Scientist: How does a small protein grip a surface where lysines and an arginine lie among aromatic rings? It has to accommodate charged tips while covering the greasy carbon beneath them. Our target is a bacterial MaoC-like domain-containing protein, and our binder has 86 residues.

Target sequence: MEFQEFVEKSQALEMTYLVTQEVYDAFQKCSNDMNPLHTNEEFANQKGFPECVMYGNILNAFVSHFVGMALPSLDVMIQTQDIQFRKPIYLGDEITIKAAPEDVSEAVKIVNFKLKFYRPAEKKPELVATGHVQIGMLHDN

Starting binder: MSEELERLVKAFEDARAVYEEVYANADDDWADVTDEPFEALRQAGKELVRYARANMSEEDINELLRETAGPDGYGVSLGMFYFNYV

Structure prediction before any mutation:
């Protein structure tokens, strides 16, 4: 796929992920993160959270699936990635990633995607995180 | 409650109110108009956390975190800035 076509097909991308118990268990196992914020409801309550907070870095695991599977081309690589958490996420949350190009560098075939992470809510989706991923297209010039 | 703590709490709560108002009034605009208000909120939250860690007992910090958590605790809370959870 040519770079220009990749950019054209990437203008409004969206994927939805469910924060299941299986997802929680898998992340805990691979990270070995046993911080009581994630594992002890009483500790979380003392810190002002209504329940154990889900591992925020699971959003980066969802970004890995998004980049690896949901882009118009699979022939890509991540150059850089960042995330800014805004609201805690919890087990049972449904997270929608919305992505669009923020900056495009044709000479080096890099697209910097702005990422927005939404959770459904009564009046308006909640913005739980924002971020970026710089995607380099593996393409002969 | 010290005069400095009162000032920092007010700054955090005011910054949060600004952020929530901007978000509530934002349309389906791709340009994220909430980024700048959130950065101001983040800075106010970090400053309050820095003060709390330096000057308060853990139990007083826990009370501060609970009292600034908002009505249901699911929104933007000082706890988000207290923990560097990633």
């Amino acid at each position: 796929m040519e770079f220009q076509e990749f950019v054209e097909k990437s203008q409004a991308l969206e994927m939805t992920y469910l924060v299941t118990q299986e997802v929680y268990d898998a992340f805990q196992k691979c990270s070995n993160d046993m911080n009581p914020l994630h594992t002890n409801e009483e500790f979380a309550n003392q810190k002002g959270f209504p329940e154990c907070v889900m591992y925020g870095n699971i959003l980066n695991a969802f970004v890995s699936h998004f980049v690896g599977m949901a882009l118009p081309s699979l022939d890509v690589m991540i150059q850089t990635q960042d995330i800014q958490f805004r609201k805690p996420i919890y087990l049972g949350d449904e997270i929608t990633i919305k992505a669009a190009p923020e900056d495009v560098s044709e000479a080096v075939k890099i697209v910097n995607f702005k990422l927005k992470f939404y959770r459904p809510a009564e009046k308006k989706p909640e913005l739980v995180a924002t971020g970026h991923v710089q995607i380099g297209m593996l393409h002969d010039n | 409650m010290s005069e400095e703590l009162e000032r920092l709490v007010k700054a955090f709560e005011d910054a949060r109110a600004v952020y929530e108002e901007v978000y509530a009034n934002a349309d389906d605009d791709w340009a994220d108009v909430t980024d700048e208000p959130f950065e101001a909120l983040r800075q106010a939250g970090k400053e309050l956390v820095r003060y709390a860690r330096a000057n308060m007992s853990e139990e007083d910090i826990n009370e501060l975190l609970r009292e600034t958590a908002g009505p249901d605790g699911y929104g933007v809370s000082l706890g988000m800035f207290y923990f560097n959870y990633v």

Colleague: Every structure and binding outcome here is computed, not measured. Edited residues belong to the binder, and the partners they touch belong to the target. Each variant is compared with the current lead, initially the starting design.

Scientist: Take D32E, L65A, R66H and Y85A. L65 packs against target K47, R66 hydrogen-bonds to Q46's backbone, and D32 and Y85 make only glancing contact. How would you rate the variant?

Colleague: Very harmful, by prediction. E32 gains a salt bridge to K116 and H66 bonds to the N45 and Q46 backbones, but A65 hardly reaches K47, and binder Y19 loses R86. Those losses may outweigh the gains.

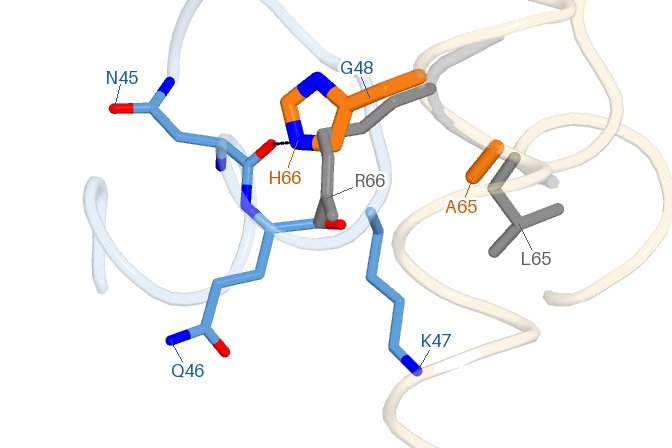
R66H and L65A near target N45, Q46, K47 and G48, with old side chains gray, new ones orange and target residues blue. The close-ups each come from a single predicted structure, whose polar contacts are dashed; the text follows the consensus of the predictions, so the two can differ.

Scientist: Consider Y23D, G79A, M80F and F83Y. Y23 lies against target K124 and L127, G79 grazes F49, M80 covers F85 through P88, and F83 contacts L37, F43, K47 and F49. Better, worse or a tie?

Colleague: Worse, as modelled. F80 keeps its partners, A79 adds packing, and Y83 hydrogen-bonds to K47 but leaves F49. D23 pairs with K87, perhaps a poor exchange for a ring's broad contact.

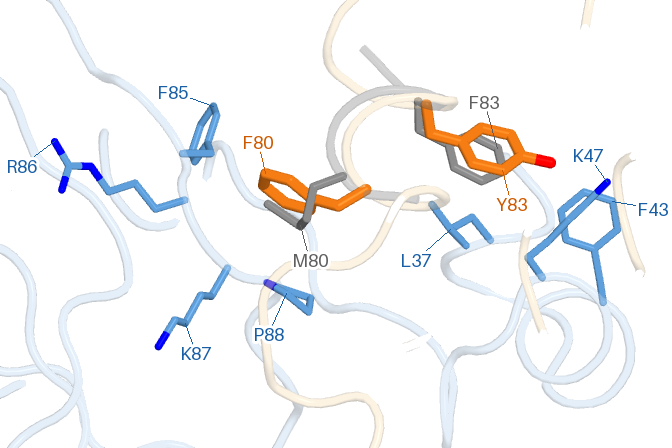
M80F and F83Y beside target L37, F43, K47 and F85 through P88.

Scientist: Do N62K, R66Q, G75E and V76M weaken or strengthen binding? N62 and R66 hydrogen-bond to target K47 and Q46 respectively, while G75 brushes K87 and V76 packs against it.

Colleague: They weaken it greatly in the prediction. M76 still meets K87 and E75 just skims it. K62 disengages, Q66 scarcely reaches Q46, and binder E58 and L65 lose K47, suggesting that the third helix loosens its hold.

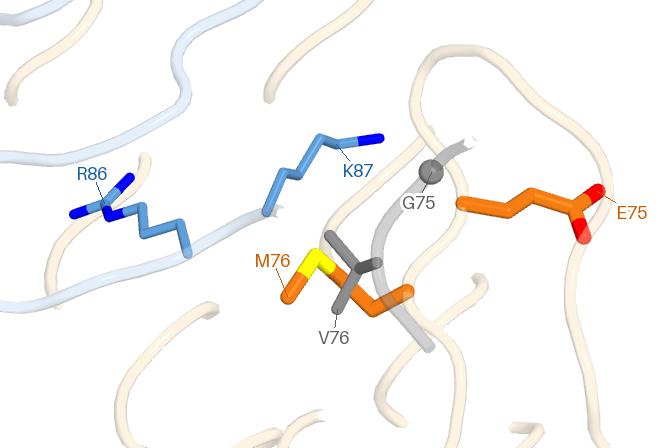
G75E and V76M near target R86 and K87.

Scientist: Are A69D, Y74F, V76L and M80F expected to enhance or reduce affinity? A69 rests on target G48, and V76 on K87. Y74 contacts P50, E51 and Y90, hydrogen-bonding to E51, and M80 spans F85 through P88.

Colleague: Expected to reduce it. The three hydrophobic replacements keep their packing, though F74 cannot make the hydrogen bond. D69 largely leaves G48, binder D72 approaches the like-charged E126, and binder Y19 loses R86. Any of these could contribute.

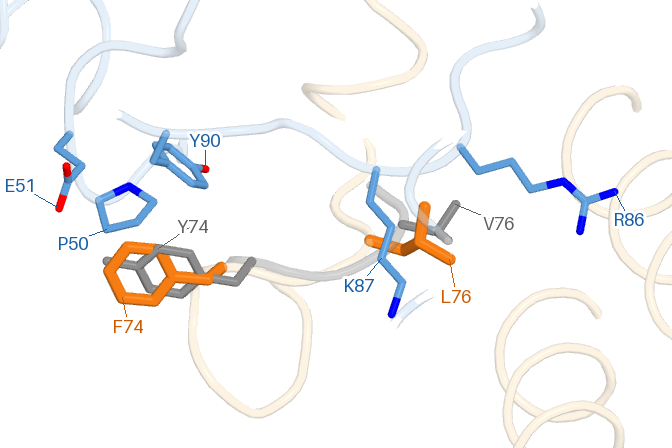
Y74F and V76L near target P50, E51, K87 and Y90.

Scientist: Rate D35T, F38L, R66M and M80L. D35 forms salt bridges with target R86 and K114, F38 lies against Q84 and R86, R66 holds Q46, and M80 covers F85 through P88.

Colleague: Most likely very harmful: the prediction finds no reliable bound arrangement. Three edits alter partners of R86, and threonine cannot offset its charge, so that may be the trouble.

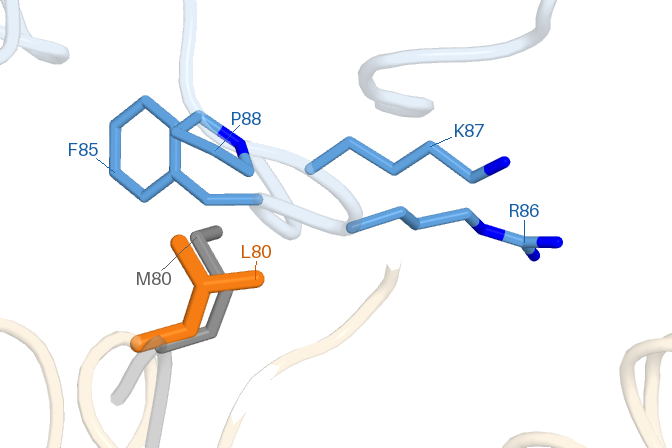
M80L beside target F85, R86, K87 and P88.

Scientist: How would you tag Y19R with F38K? Both original rings touch target R86, and Y19 also hydrogen-bonds to it.

Colleague: Much worse in the prediction, with no dependable placement on the target. Putting two positive charges where rings flank an arginine plausibly causes repulsion as well as lost packing.

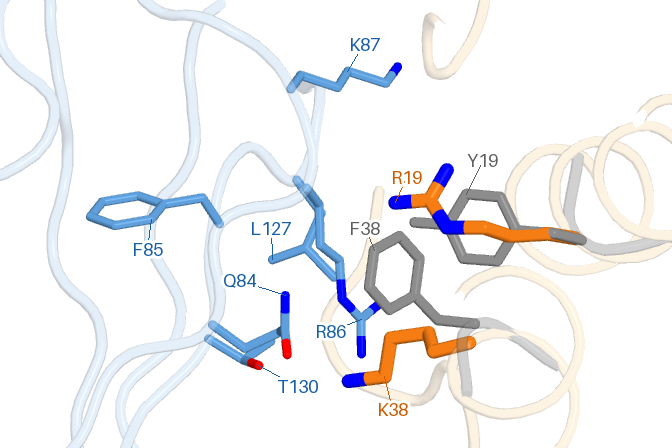
F38K and Y19R laid onto the earlier design's pose, near target Q84, R86 and K87.

Scientist: Do E20D, Y23E, N62K and V86A weaken or strengthen binding? Binder E20 and V86 have no lasting contacts, Y23 rests on target K124 and L127, and N62 engages Q46 and K47.

Colleague: Binding is predicted to weaken. E23 pairs with K87, and A86 gains backbone bonds to G56 and N57. But the ring's packing disappears, and K47 loses its bonds to binder positions 58 and 62. Again an acid seems not to replace Y23 adequately.

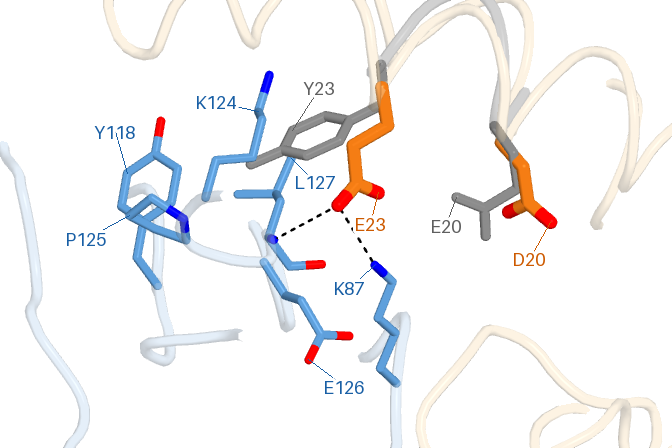
Y23E and E20D near target K87, Y118 and K124 through L127.

Scientist: What is expected of affinity with E20K, E58H, L65T and Y82F? E20 has no regular partner. At target K47, E58 makes a salt bridge, L65 packs and Y82 just brushes past.

Colleague: A large reduction is expected. T65 still touches K47, but K20, H58 and F82 hold nothing consistently, and binder Y19 loses R86. Thinner support around both basic residues could explain it.

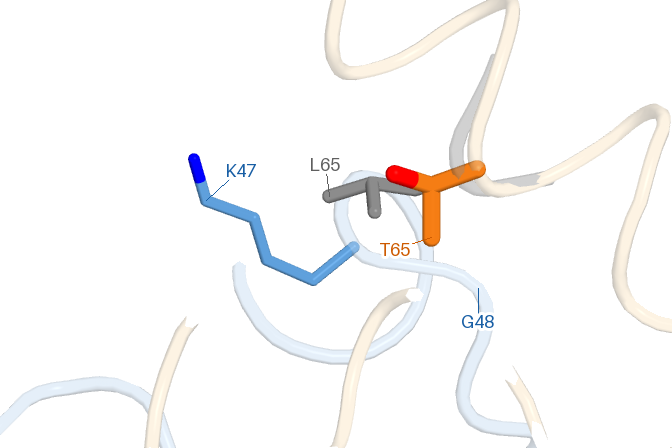
L65T beside target K47 and G48.

Scientist: Rate A26S, D29P, W30M and Y74R. A26's backbone bonds to target K124, and D29 grazes K116. W30 covers A99, A100 and K116, while Y74 contacts P50, E51 and Y90.

Colleague: Beneficial, by prediction, so this becomes the current lead and all four edits carry forward. S26 keeps the backbone bond, P29 packs against K98 and Y118, and M30 reaches K98, A99, K114 and K116. R74 forms a salt bridge with D93, despite nearby R119, while binder D35 loses K114. Proline may steady the loop and flexible methionine may suit the lysine stems, but no edit can be credited alone.

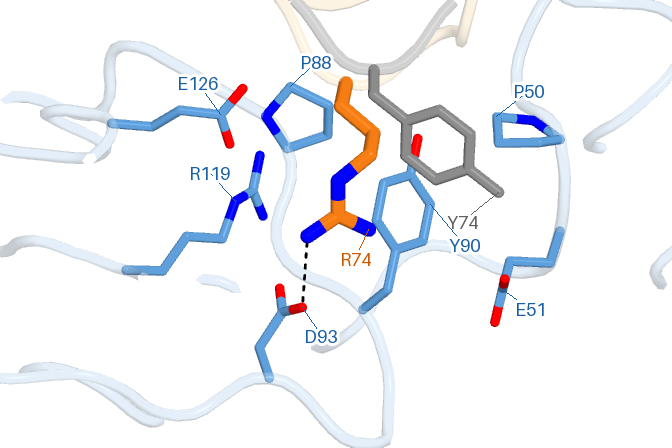
Y74R near target P50, E51, Y90, D93 and R119.

Scientist: On that lead, tag E20Y, D35Y, N62F and A69E. E20 skims target K87, D35 pairs with R86, N62 engages Q46 and K47, and A69 rests on G48.

Colleague: Far worse, as computed, with no trustworthy docked structure. All four side chains grow, and the bridge from position 35 becomes impossible, so crowding and lost charge pairing are both suspects.

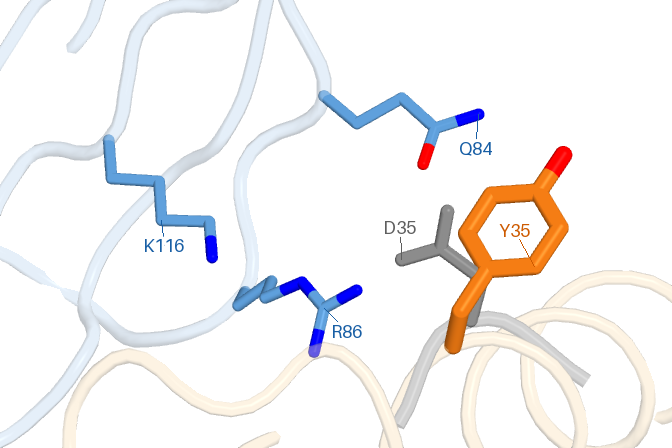
D35Y near target Q84, R86 and K116.

Scientist: Do E58D and Y85F weaken or strengthen binding? E58 pairs with target K47, and binder Y85 lightly touches target F85.

Colleague: Neither; predicted binding holds about steady, and the lead is unchanged. The shorter D58 loses the bridge, while the new phenylalanine packs against target F85. Either the effects cancel or both are small.

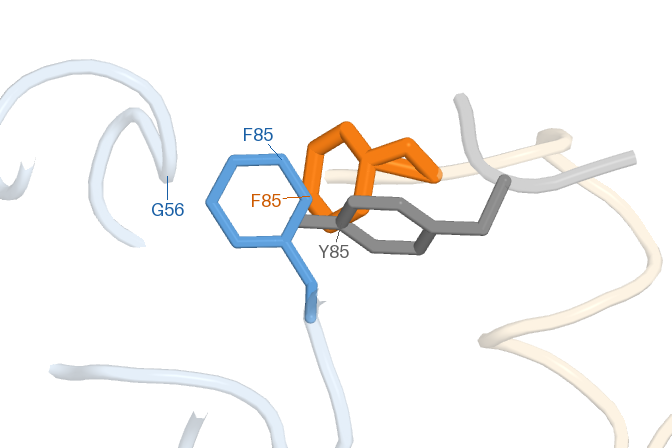
Y85F near target G56 and F85.

Scientist: Should Y19F, D35L, F38M and V76I enhance or reduce affinity? Target R86 has a hydrogen bond with Y19, a salt bridge with D35 and packing from F38. V76 touches K87.

Colleague: They are expected to reduce it sharply. M38 and I76 keep their contacts, but F19 and L35 hardly reach R86. That arginine probably needs polar partners as well as hydrophobic cover.

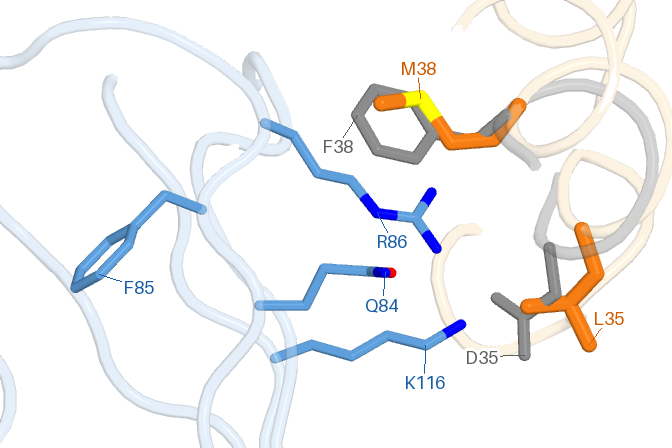
F38M and D35L near target Q84, F85, R86 and K116.

Scientist: Rate L65R with R66L. L65 lies against target K47, and R66 bonds to Q46's backbone.

Colleague: Very harmful in the prediction. R65 still packs against K47 but brings like charge close, and binder N62 loses that lysine. L66 has no side-chain hydrogen-bond donor. The swap seems to put each chemistry where it fits poorly.

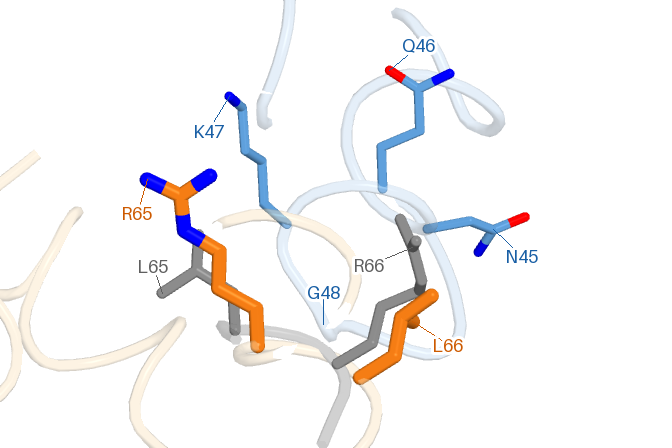
L65R and R66L beside target N45, Q46, K47 and G48.

Scientist: Better, worse or a tie for R42K, E58P, L65N and R66L? R42 hydrogen-bonds to target Q84, E58 and L65 hold K47, and R66 holds Q46.

Colleague: Much worse, as modelled. N65 still touches K47, but the bonds from positions 42, 58 and 66 vanish. Losing several polar links probably hurts, and proline may also distort the third helix.

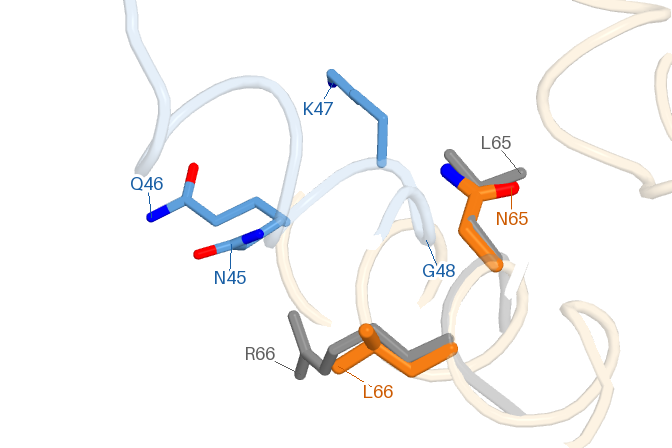
R66L and L65N beside target N45, Q46, K47 and G48.

Scientist: Do D32I, E58I, S77E and Y82L weaken or strengthen binding? In this lead D32 bridges target K114 and K116, though close to E102. E58 pairs with K47, S77 grazes F49, and Y82 grazes K47.

Colleague: They weaken predicted binding greatly. E77 gains packing on F49 and P88, but neither isoleucine can form salt bridges, and binder P29 loses K98 and Y118. The acid at 32 may help seat that loop.

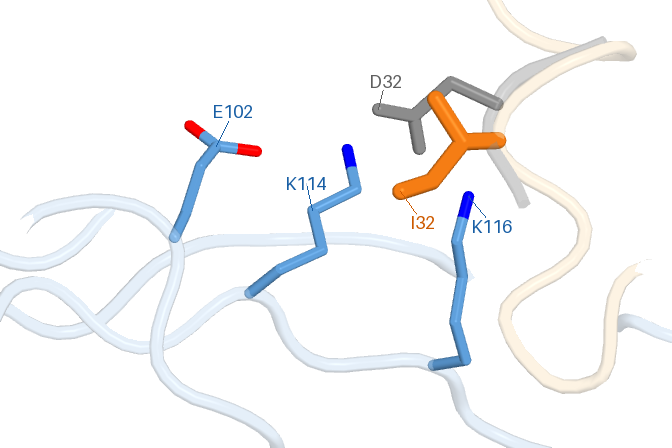
D32I near target E102, K114 and K116.

Scientist: Are E39N, D72L, M80N and F83Y expected to enhance or reduce affinity? E39 has no stable partner, and D72 brushes target P50. M80 covers F85 through P88, and F83 meets L37, F43, K47 and F49.

Colleague: Expected to reduce it. N80 exchanges broad packing for a hydrogen bond to R86's backbone, Y83 leaves F49, and binder E58 loses K47. Reduced hydrophobic coverage is a plausible cause.

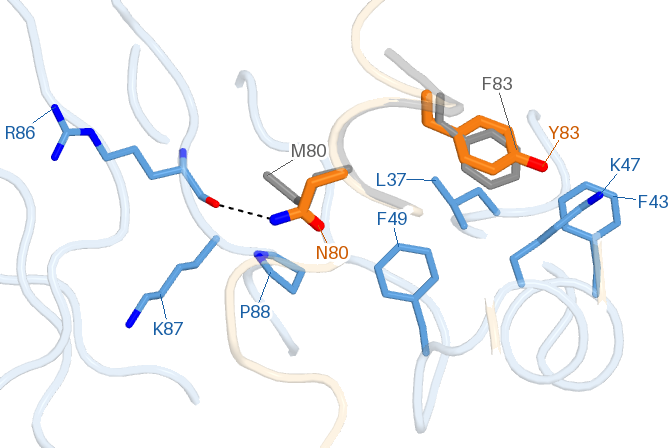
F83Y and M80N near target L37, F43, K47, F49 and R86 through P88.

Scientist: Rate A31S with F83I. A31's backbone bonds to target K116, and F83 sits against L37, F43, K47 and F49.

Colleague: Beneficial, by prediction, and both edits join the current lead. S31 keeps the backbone bond, while I83 retains only F43 and K47. Elsewhere, binder M80 shifts from F85 to F49, binder Y85 reaches P88, and binder E20 pairs with K87. The smaller isoleucine may let its neighbours settle, though serine's share is unresolved.

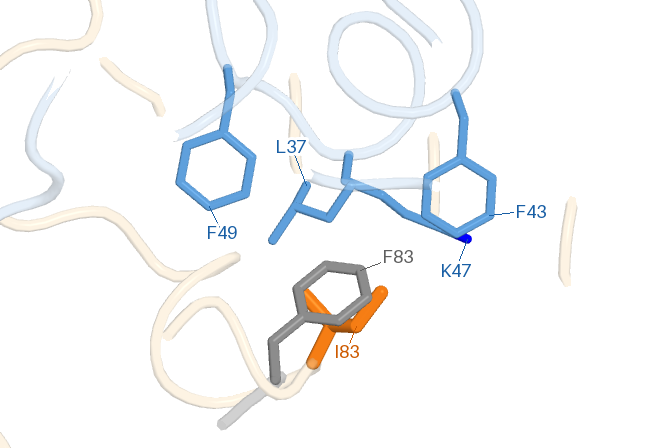
F83I beside target L37, F43, K47 and F49.

Scientist: Which design comes out best overall?

Colleague: That one, carrying A26S, D29P, W30M, A31S, Y74R and F83I. It is predicted to bind better than the start, with a confidently modelled interface.

Final binder: MSEELERLVKAFEDARAVYEEVYANSDDPMSDVTDEPFEALRQAGKELVRYARANMSEEDINELLRETAGPDGRGVSLGMFYINYV

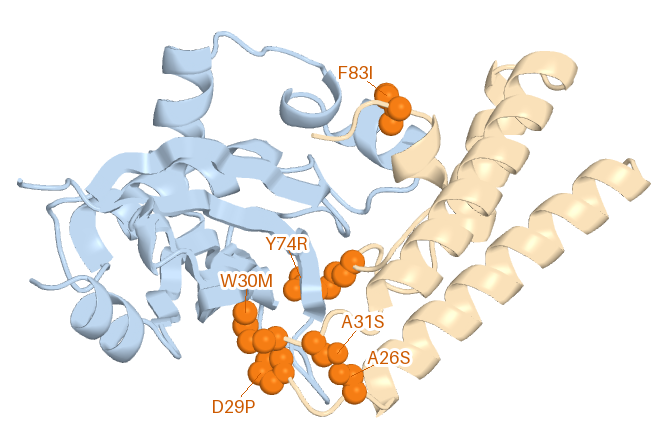
The final complex, with the target pale blue, the binder pale orange and side chains that differ from the start as orange spheres.

Scientist: So what does this target want from a binder?

Colleague: The predictions favor surrounding its basic residues with both polar partners and packing. Target R86 takes a hydrogen-bonding Y19, an acidic D35 and a hydrophobic F38. K47 takes N62's amide and L65's hydrophobic cover, with E58's bridge perhaps less essential. The strand bearing K114, K116 and Y118 suits the binder loop containing P29, M30 and acidic D32. Binder Y23 supplies a ring against K124 and L127, R74 pairs with D93, and M80 and I83 cover the patch around F43, F49 and P88.

They disfavor positive charge facing R86 or K47, stripping the acids from binder positions 32 and 35, and trading broad packing at 23 or 80 for polar contacts. Every variant replacing binder L65 or R66 also fares badly, although R66 is not among the final design's contacts. Since edits always come in groups, these preferences are inferences about patches more than verdicts on single residues.